Client: Which surface does the binder cover on this bacterial heavy metal transporter?

Target: MESVTLRVPNISCGHCVKTIQRVVLDEVPGVATVSGDHETKTVTITFDAPATLDAIVATMTEWNYAPDR

Starting minibinder: SERLARELVEDLVEYARALGGPIVREVEEIGDIIMRLIAEGRVTRDVLKKANQLSDLLVMMLQGPESPEERRRIRREIEDAADDLMDEVDRLQ

Computed backbone of the complex, before any changes:
Amino acid sequence: MESVTLRVPNISCGHCVKTIQRVVLDEVPGVATVSGDHETKTVTITFDAPATLDAIVATMTEWNYAPDR
Amino acid sequence: SERLARELVEDLVEYARALGGPIVREVEEIGDIIMRLIAEGRVTRDVLKKANQLSDLLVMMLQGPESPEERRRIRREIEDAADDLMDEVDRLQ
Repeated sequence: MESVTLRVPNISCGHCVKTIQRVVLDEVPGVATVSGDHETKTVTITFDAPATLDAIVATMTEWNYAPDR
Repeated sequence: SERLARELVEDLVEYARALGGPIVREVEEIGDIIMRLIAEGRVTRDVLKKANQLSDLLVMMLQGPESPEERRRIRREIEDAADDLMDEVDRLQ
């Protein structure tokens, strides 16, 4: 089980966090949890195989929530 | 997934209703069309991303823009996003 915290500049509100949670959990197999803080504009994601950080980032980017590198 | 699509549309309509004003009728019509497309298996990812973008703008307006200038900008973006989404769903009907 891996855990990463990503900064996401486009997060403006709790709706953004809600969307990121739903799309990542729906579209990236192997993601266990997604939590976020719209005040700090961060999300924390826990995952195992087959999920990869690259797949998580790609999904978030496609939905216009590209994280900082 | 169909569940993700329905949840996104439900939130969109809820935000428009919370904001009120002339946008409500247009967003409700958009929502009805998207729900039909979902039921027919014809909704696209582009439609859902546009719906989410409109939701983001509506929530920004609900939170209270920092200035009259920012309020005008967001209002224009809402109008443009709603028109763009309506055009796309009409094309798919």

Consultant: Its first and third helices cover a target helix bearing H15, K18, T19, R22, V23 and D26, plus nearby C13, E62, W63 and Y65. All structures and outcomes here are computed, not measured.

Client: What happens when the binder takes E7D, L8S, D11T and D56G?

Consultant: This mutant ranks far worse and has no reliable pose. Originally, E7 forms a salt bridge with target R22, D11 with K18 and R22, L8 rests against W63, and D56 hydrogen-bonds to Y65. Shrinking them together plausibly removes too much support. The start remains the incumbent, the design to beat.

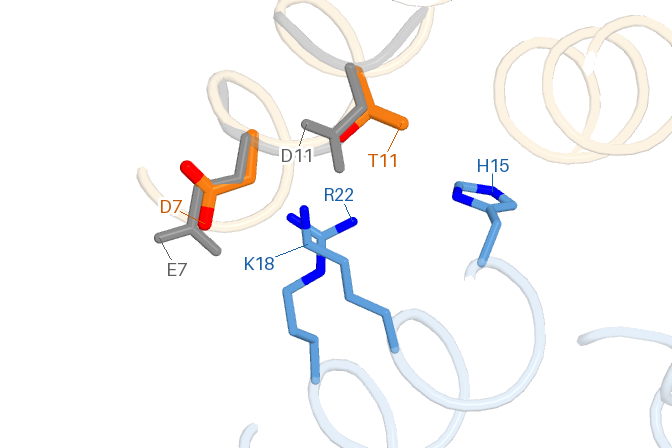
E7D and D11T are overlaid on the earlier pose near target H15, K18 and R22, with old side chains gray, new ones orange and target residues blue. Here and below, any dashes link polar atoms that lie close in one sampled model; the text follows the consensus of the predictions, so the two can differ.

Client: And L8I, D56M, M60L and Q63M?

Consultant: They are predicted to stabilize the complex, and this becomes the incumbent. I8 keeps the contact with target W63. M56 gives up the Y65 hydrogen bond and grazes the stretch around C13 and C16, while L60 and M63 also brush C13. Nonpolar side chains may suit this cysteine-bearing patch, though the contacts are light and binder E7 and N52 lose bonds to R22 and Y65, respectively.

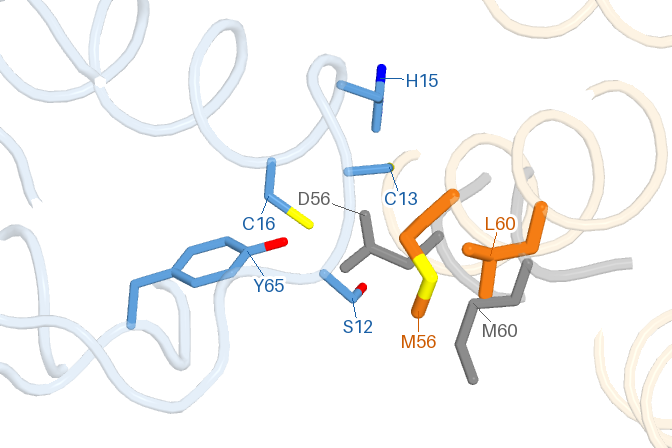
D56M and M60L are shown with target S12, C13, H15, C16 and Y65.

Client: What about L4A, E7P, D11S and V59I?

Consultant: The combination is computed to be highly unfavorable, with no dependable placement. In the incumbent, L4 lies against target R22, V23, D26 and W63, and V59 against C13 and H15. Alanine offers less surface, serine cannot replace D11's charge, and proline may distort the first helix.

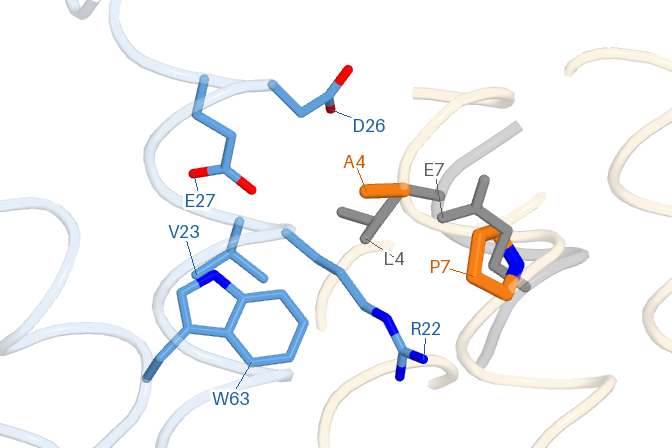
L4A and E7P appear beside target R22, V23, D26, E27 and W63.

Client: How do S1A, M56W, L60R and M63L fare?

Consultant: They rank worse. W56 gains a hydrogen bond to target S12 and leans on H15, but binder S55 loses its own H15 contact. A1 keeps only the backbone bond to D26, R60 finds no lasting partner, and L63 still skims C13. The losses seem to outweigh the gains.

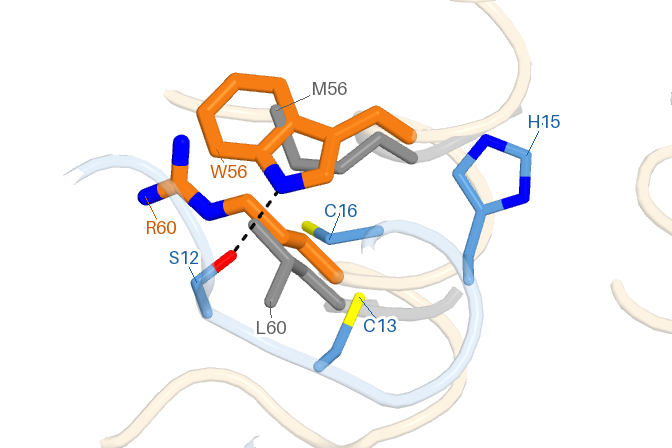
M56W and L60R are drawn with target S12, C13, H15 and C16.

Client: Suppose we make S1L, L4Y, R45A and S55Y.

Consultant: That is predicted to destabilize the complex severely, leaving the pose uncertain. It removes the S1 hydroxyl that bonds to target D26 and the R45 salt bridges to E27 and E62. The tyrosines may also crowd places where smaller residues fit, including beside H15.

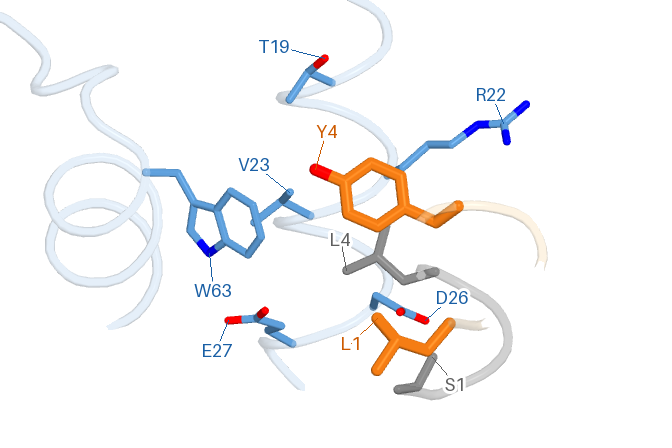
L4Y and S1L are shown near target T19, R22, V23, D26, E27 and W63.

Client: What do N52D and V59A do?

Consultant: The pair is computed to be favorable and is carried forward. D52 keeps asparagine's hydrogen bonds to target H15 and T19, and its negative charge adds a salt bridge to R22. A59 has less contact with C13 and H15, while binder M56 settles against H15 and L60 against C13, perhaps using the freed space. Either mutation could account for the gain.

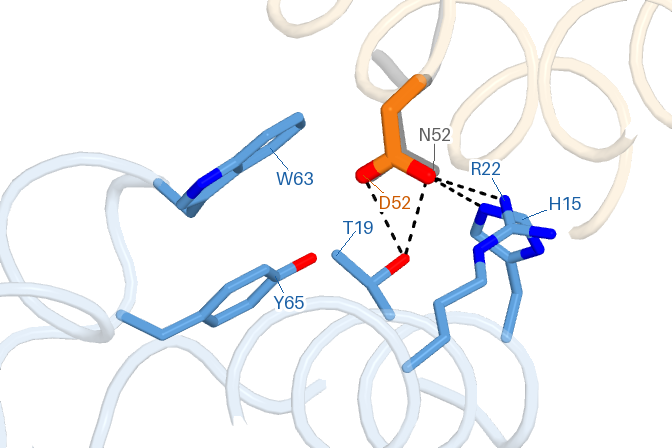
N52D is shown among target H15, T19, R22, W63 and Y65.

Client: How about I8Y, D11A, E28I and L48K?

Consultant: This mutant ranks worse. Y8 reaches beyond target W63 to R22, V23 and D26, and K48 pairs with D26. However, A11 forfeits the salt bridges to K18 and R22, and binder S1 lets go of D26. Position 28 stays off the interface. The new contacts apparently do not compensate.

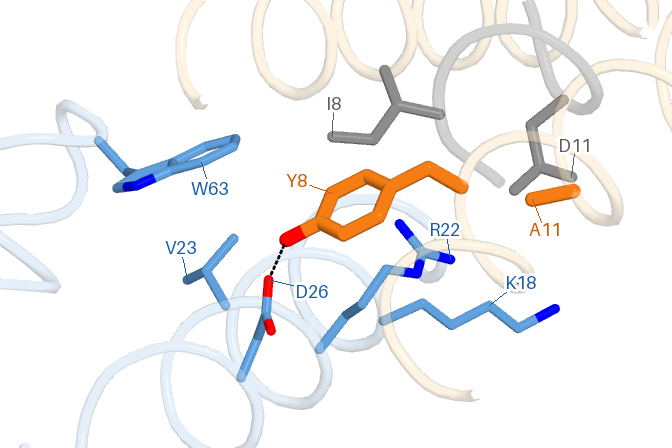
I8Y and D11A appear with target K18, R22, V23, D26 and W63.

Client: And L4V, R45F, S55A and E88D?

Consultant: Together they rank better, giving a new incumbent. F45 trades the salt bridges to target E27 and E62 for a ring lying against E62 and W63, plausibly a good match for tryptophan. V4 keeps R22 and D26 but loses V23. A55 still meets H15, and alanine generally favors helices. D88 lies away from the target. No single mutation can take the credit.

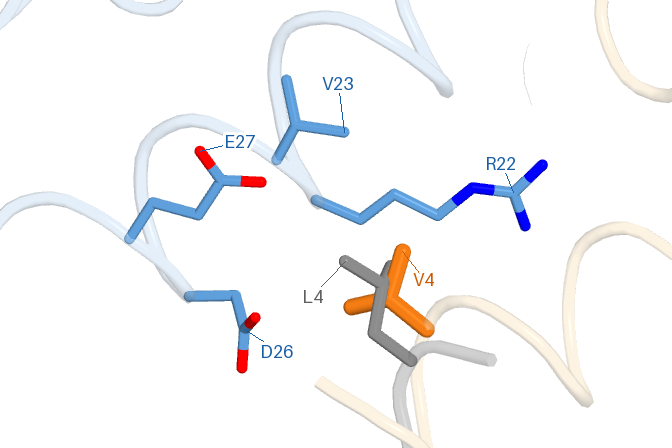
L4V is drawn beside target R22, V23, D26 and E27.

Client: What comes of E7N, D11M, L48F and M63K?

Consultant: They are predicted to destabilize the complex greatly. F48 improves contact with target W63, and N7 skims R22 as glutamate does. But neutral M11 cannot form salt bridges with K18 and R22, and K63 leaves C13. Those losses are plausible causes.

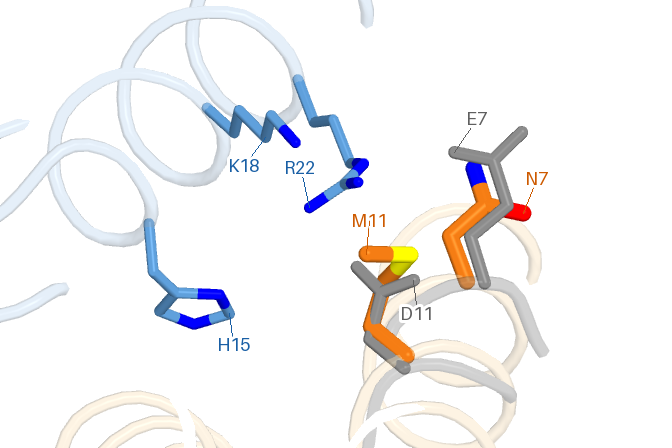
D11M and E7N are shown with target H15, K18 and R22.

Client: What if we try E7W and D52E?

Consultant: The result is computed to be unfavorable. W7 rests against target R22, which binder V4 no longer does. E52 keeps the H15 and T19 hydrogen bonds and adds Y65, but loses the R22 salt bridge. The longer acid may misplace its charge, or the tryptophan may interfere.

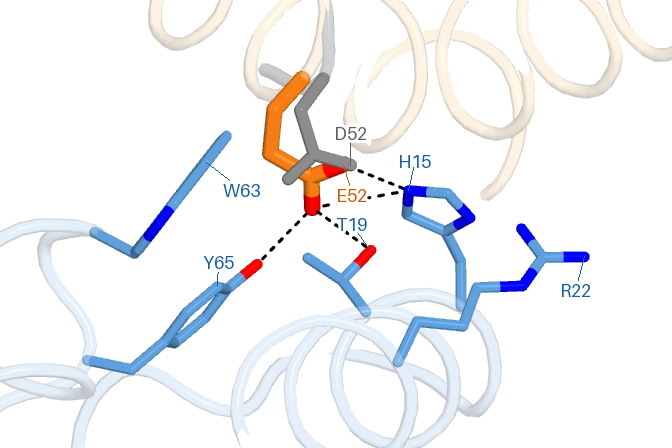
D52E appears among target H15, T19, R22, W63 and Y65.

Client: Where do S1K, I8E, L48Q and L60W land?

Consultant: They rank far worse, despite new salt bridges from K1 to target E27 and from E8 to R22. E8 abandons W63 and hydrogen-bonds to H15 and T19, while Q48 moves against W63. W60 keeps S12 but loses C13. Burying an acid in place of isoleucine may cost more than its bonds return.

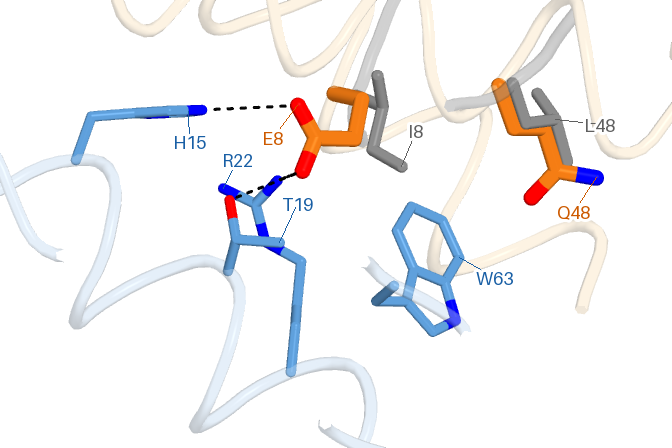
I8E and L48Q are drawn with target H15, T19, R22 and W63.

Client: And I8Y with M56D?

Consultant: These are computed to be strongly unfavorable, and no trustworthy pose emerges. They replace the nonpolar side chains touching target W63 and H15. The starting design accommodates D56, so any problem with aspartate probably depends on its surroundings, and tyrosine's bulk may contribute.

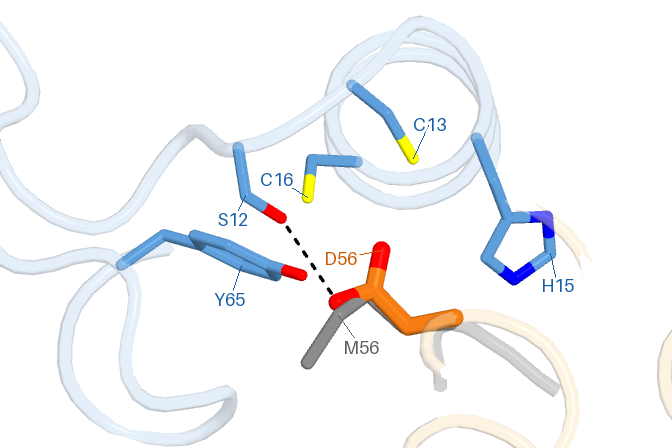
M56D is shown near target S12, C13, H15, C16 and Y65.

Client: How does the binder handle D11W, Y15N, M56Q and L60Y?

Consultant: The mutant ranks far worse, and its position on the target is unresolved. It removes D11's charge and changes both Y15 and M56, which flank target H15 in the incumbent. It also enlarges the residue beside S12 and C13. Any of these could matter.

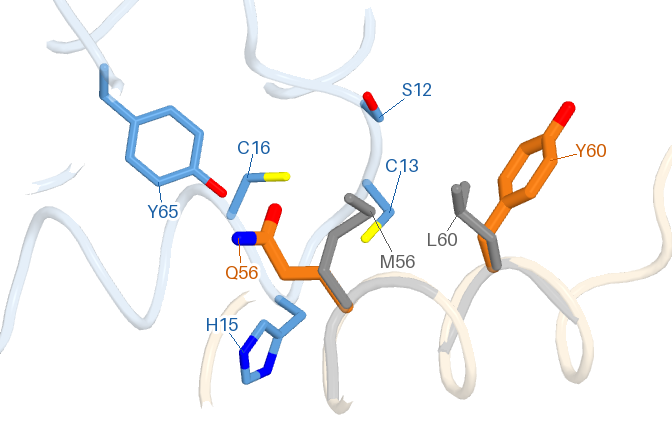
M56Q and L60Y are overlaid on the earlier pose near target S12, C13, H15, C16 and Y65.

Client: What about S1N, V4R, K49Y and L60F?

Consultant: They are predicted to destabilize the complex heavily, with no credible pose. The incumbent's K49 hydrogen-bonds to the backbone of target E62 and lies along W63, a role tyrosine may not fill. R4 could also bring positive charge close to target R22.

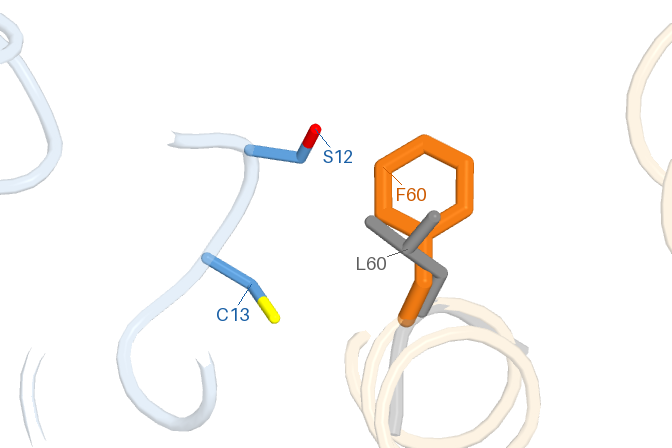
L60F is overlaid on the earlier pose beside target S12 and C13.

Client: And S1V, I8Y, F45D and L48V?

Consultant: This set is computed to be very unfavorable. D45 loses phenylalanine's contacts with target E62 and W63, and E62 may repel it. V1 loses the side-chain bond to D26 but touches W63, Y8 adds contact with R22, and V48 still only brushes W63.

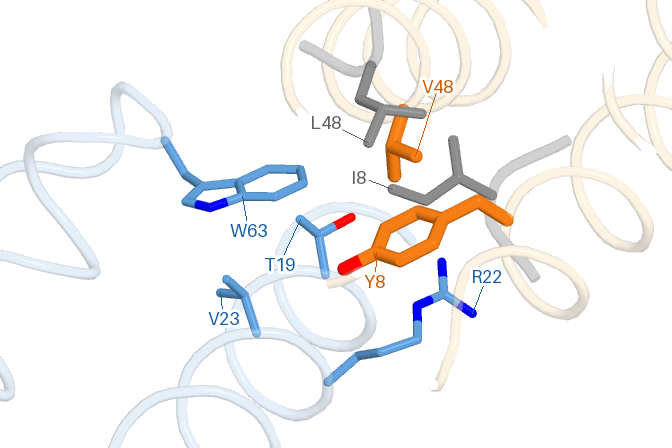
I8Y and L48V appear with target T19, R22, V23 and W63.

Client: What is the effect of R3E, Y15A, F45W and K49Q?

Consultant: The mutant ranks far worse. W45 and Q49 preserve the contacts with target E62 and W63, so suspicion falls on the others. E3 loses arginine's salt bridge to D26, and A15 loses tyrosine's hydrogen bond and ring contact with target H15. Binder A55 also parts from that histidine.

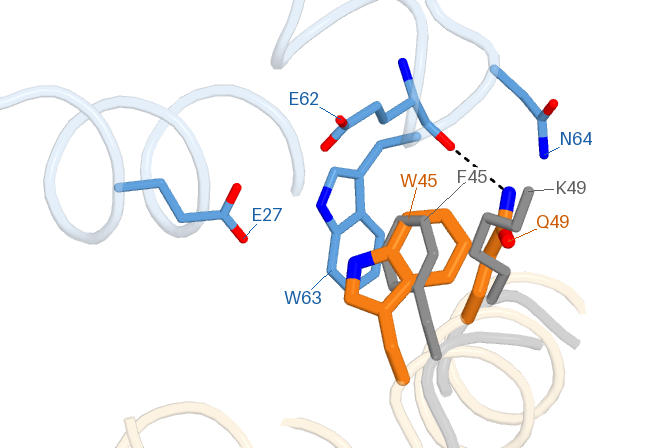
F45W and K49Q are shown with target E27, E62, W63 and N64.

Client: What about S1L with I8Y?

Consultant: The pair is predicted to destabilize the complex markedly. L1 only skims target D26, losing serine's backbone and side-chain hydrogen bonds. Y8 keeps W63 and adds R22, but its bulk may shift the first helix. Their effects cannot be separated.

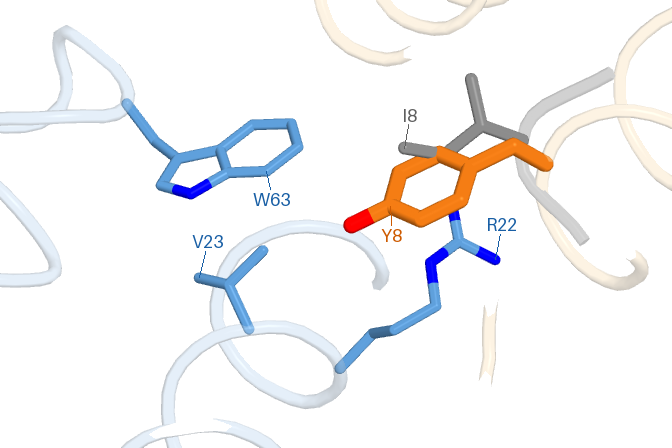
I8Y is drawn beside target R22, V23 and W63.

Client: Which design comes out best overall?

Consultant: The incumbent carrying L4V, L8I, R45F, N52D, S55A, D56M, V59A, M60L, Q63M and E88D. It ranks far better than the start and has a confidently predicted interface.

Final sequence: SERVAREIVEDLVEYARALGGPIVREVEEIGDIIMRLIAEGRVTFDVLKKADQLAMLLALMLMGPESPEERRRIRREIEDAADDLMDDVDRLQ

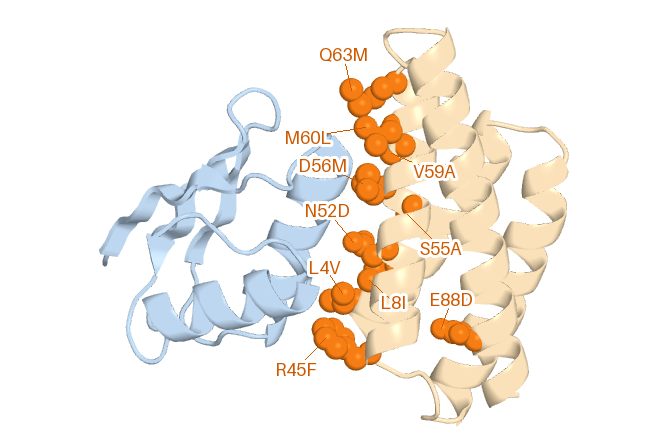
The final complex shows the target in pale blue and the binder in pale orange, with side chains that differ from the start as orange spheres.

Client: So what does this target want from a binder?

Consultant: The predictions favor acids at binder positions 11 and 52, with D11 facing target K18 and R22, and the short D52 reaching H15, T19 and R22. Binder S1 and R3 supply hydrogen bonds and positive charge to target D26, with a compact V4 alongside.

Around target W63, they favor a branched nonpolar I8, an aromatic F45 and the long K49, which also bonds to the E62 backbone. Target H15 is best served by binder Y15, a small A55 and a flexible M56, with room left by A59. Nonpolar L60 and M63 cover target C13.

They disfavor removing the acid at 11, replacing S1 or Y15, putting tyrosine or glutamate at 8, acid at 45, or aromatics or arginine at 60. These mutations always come with others, so each lesson is an inference. Extra contacts alone do not ensure a better rank, especially when they displace existing ones.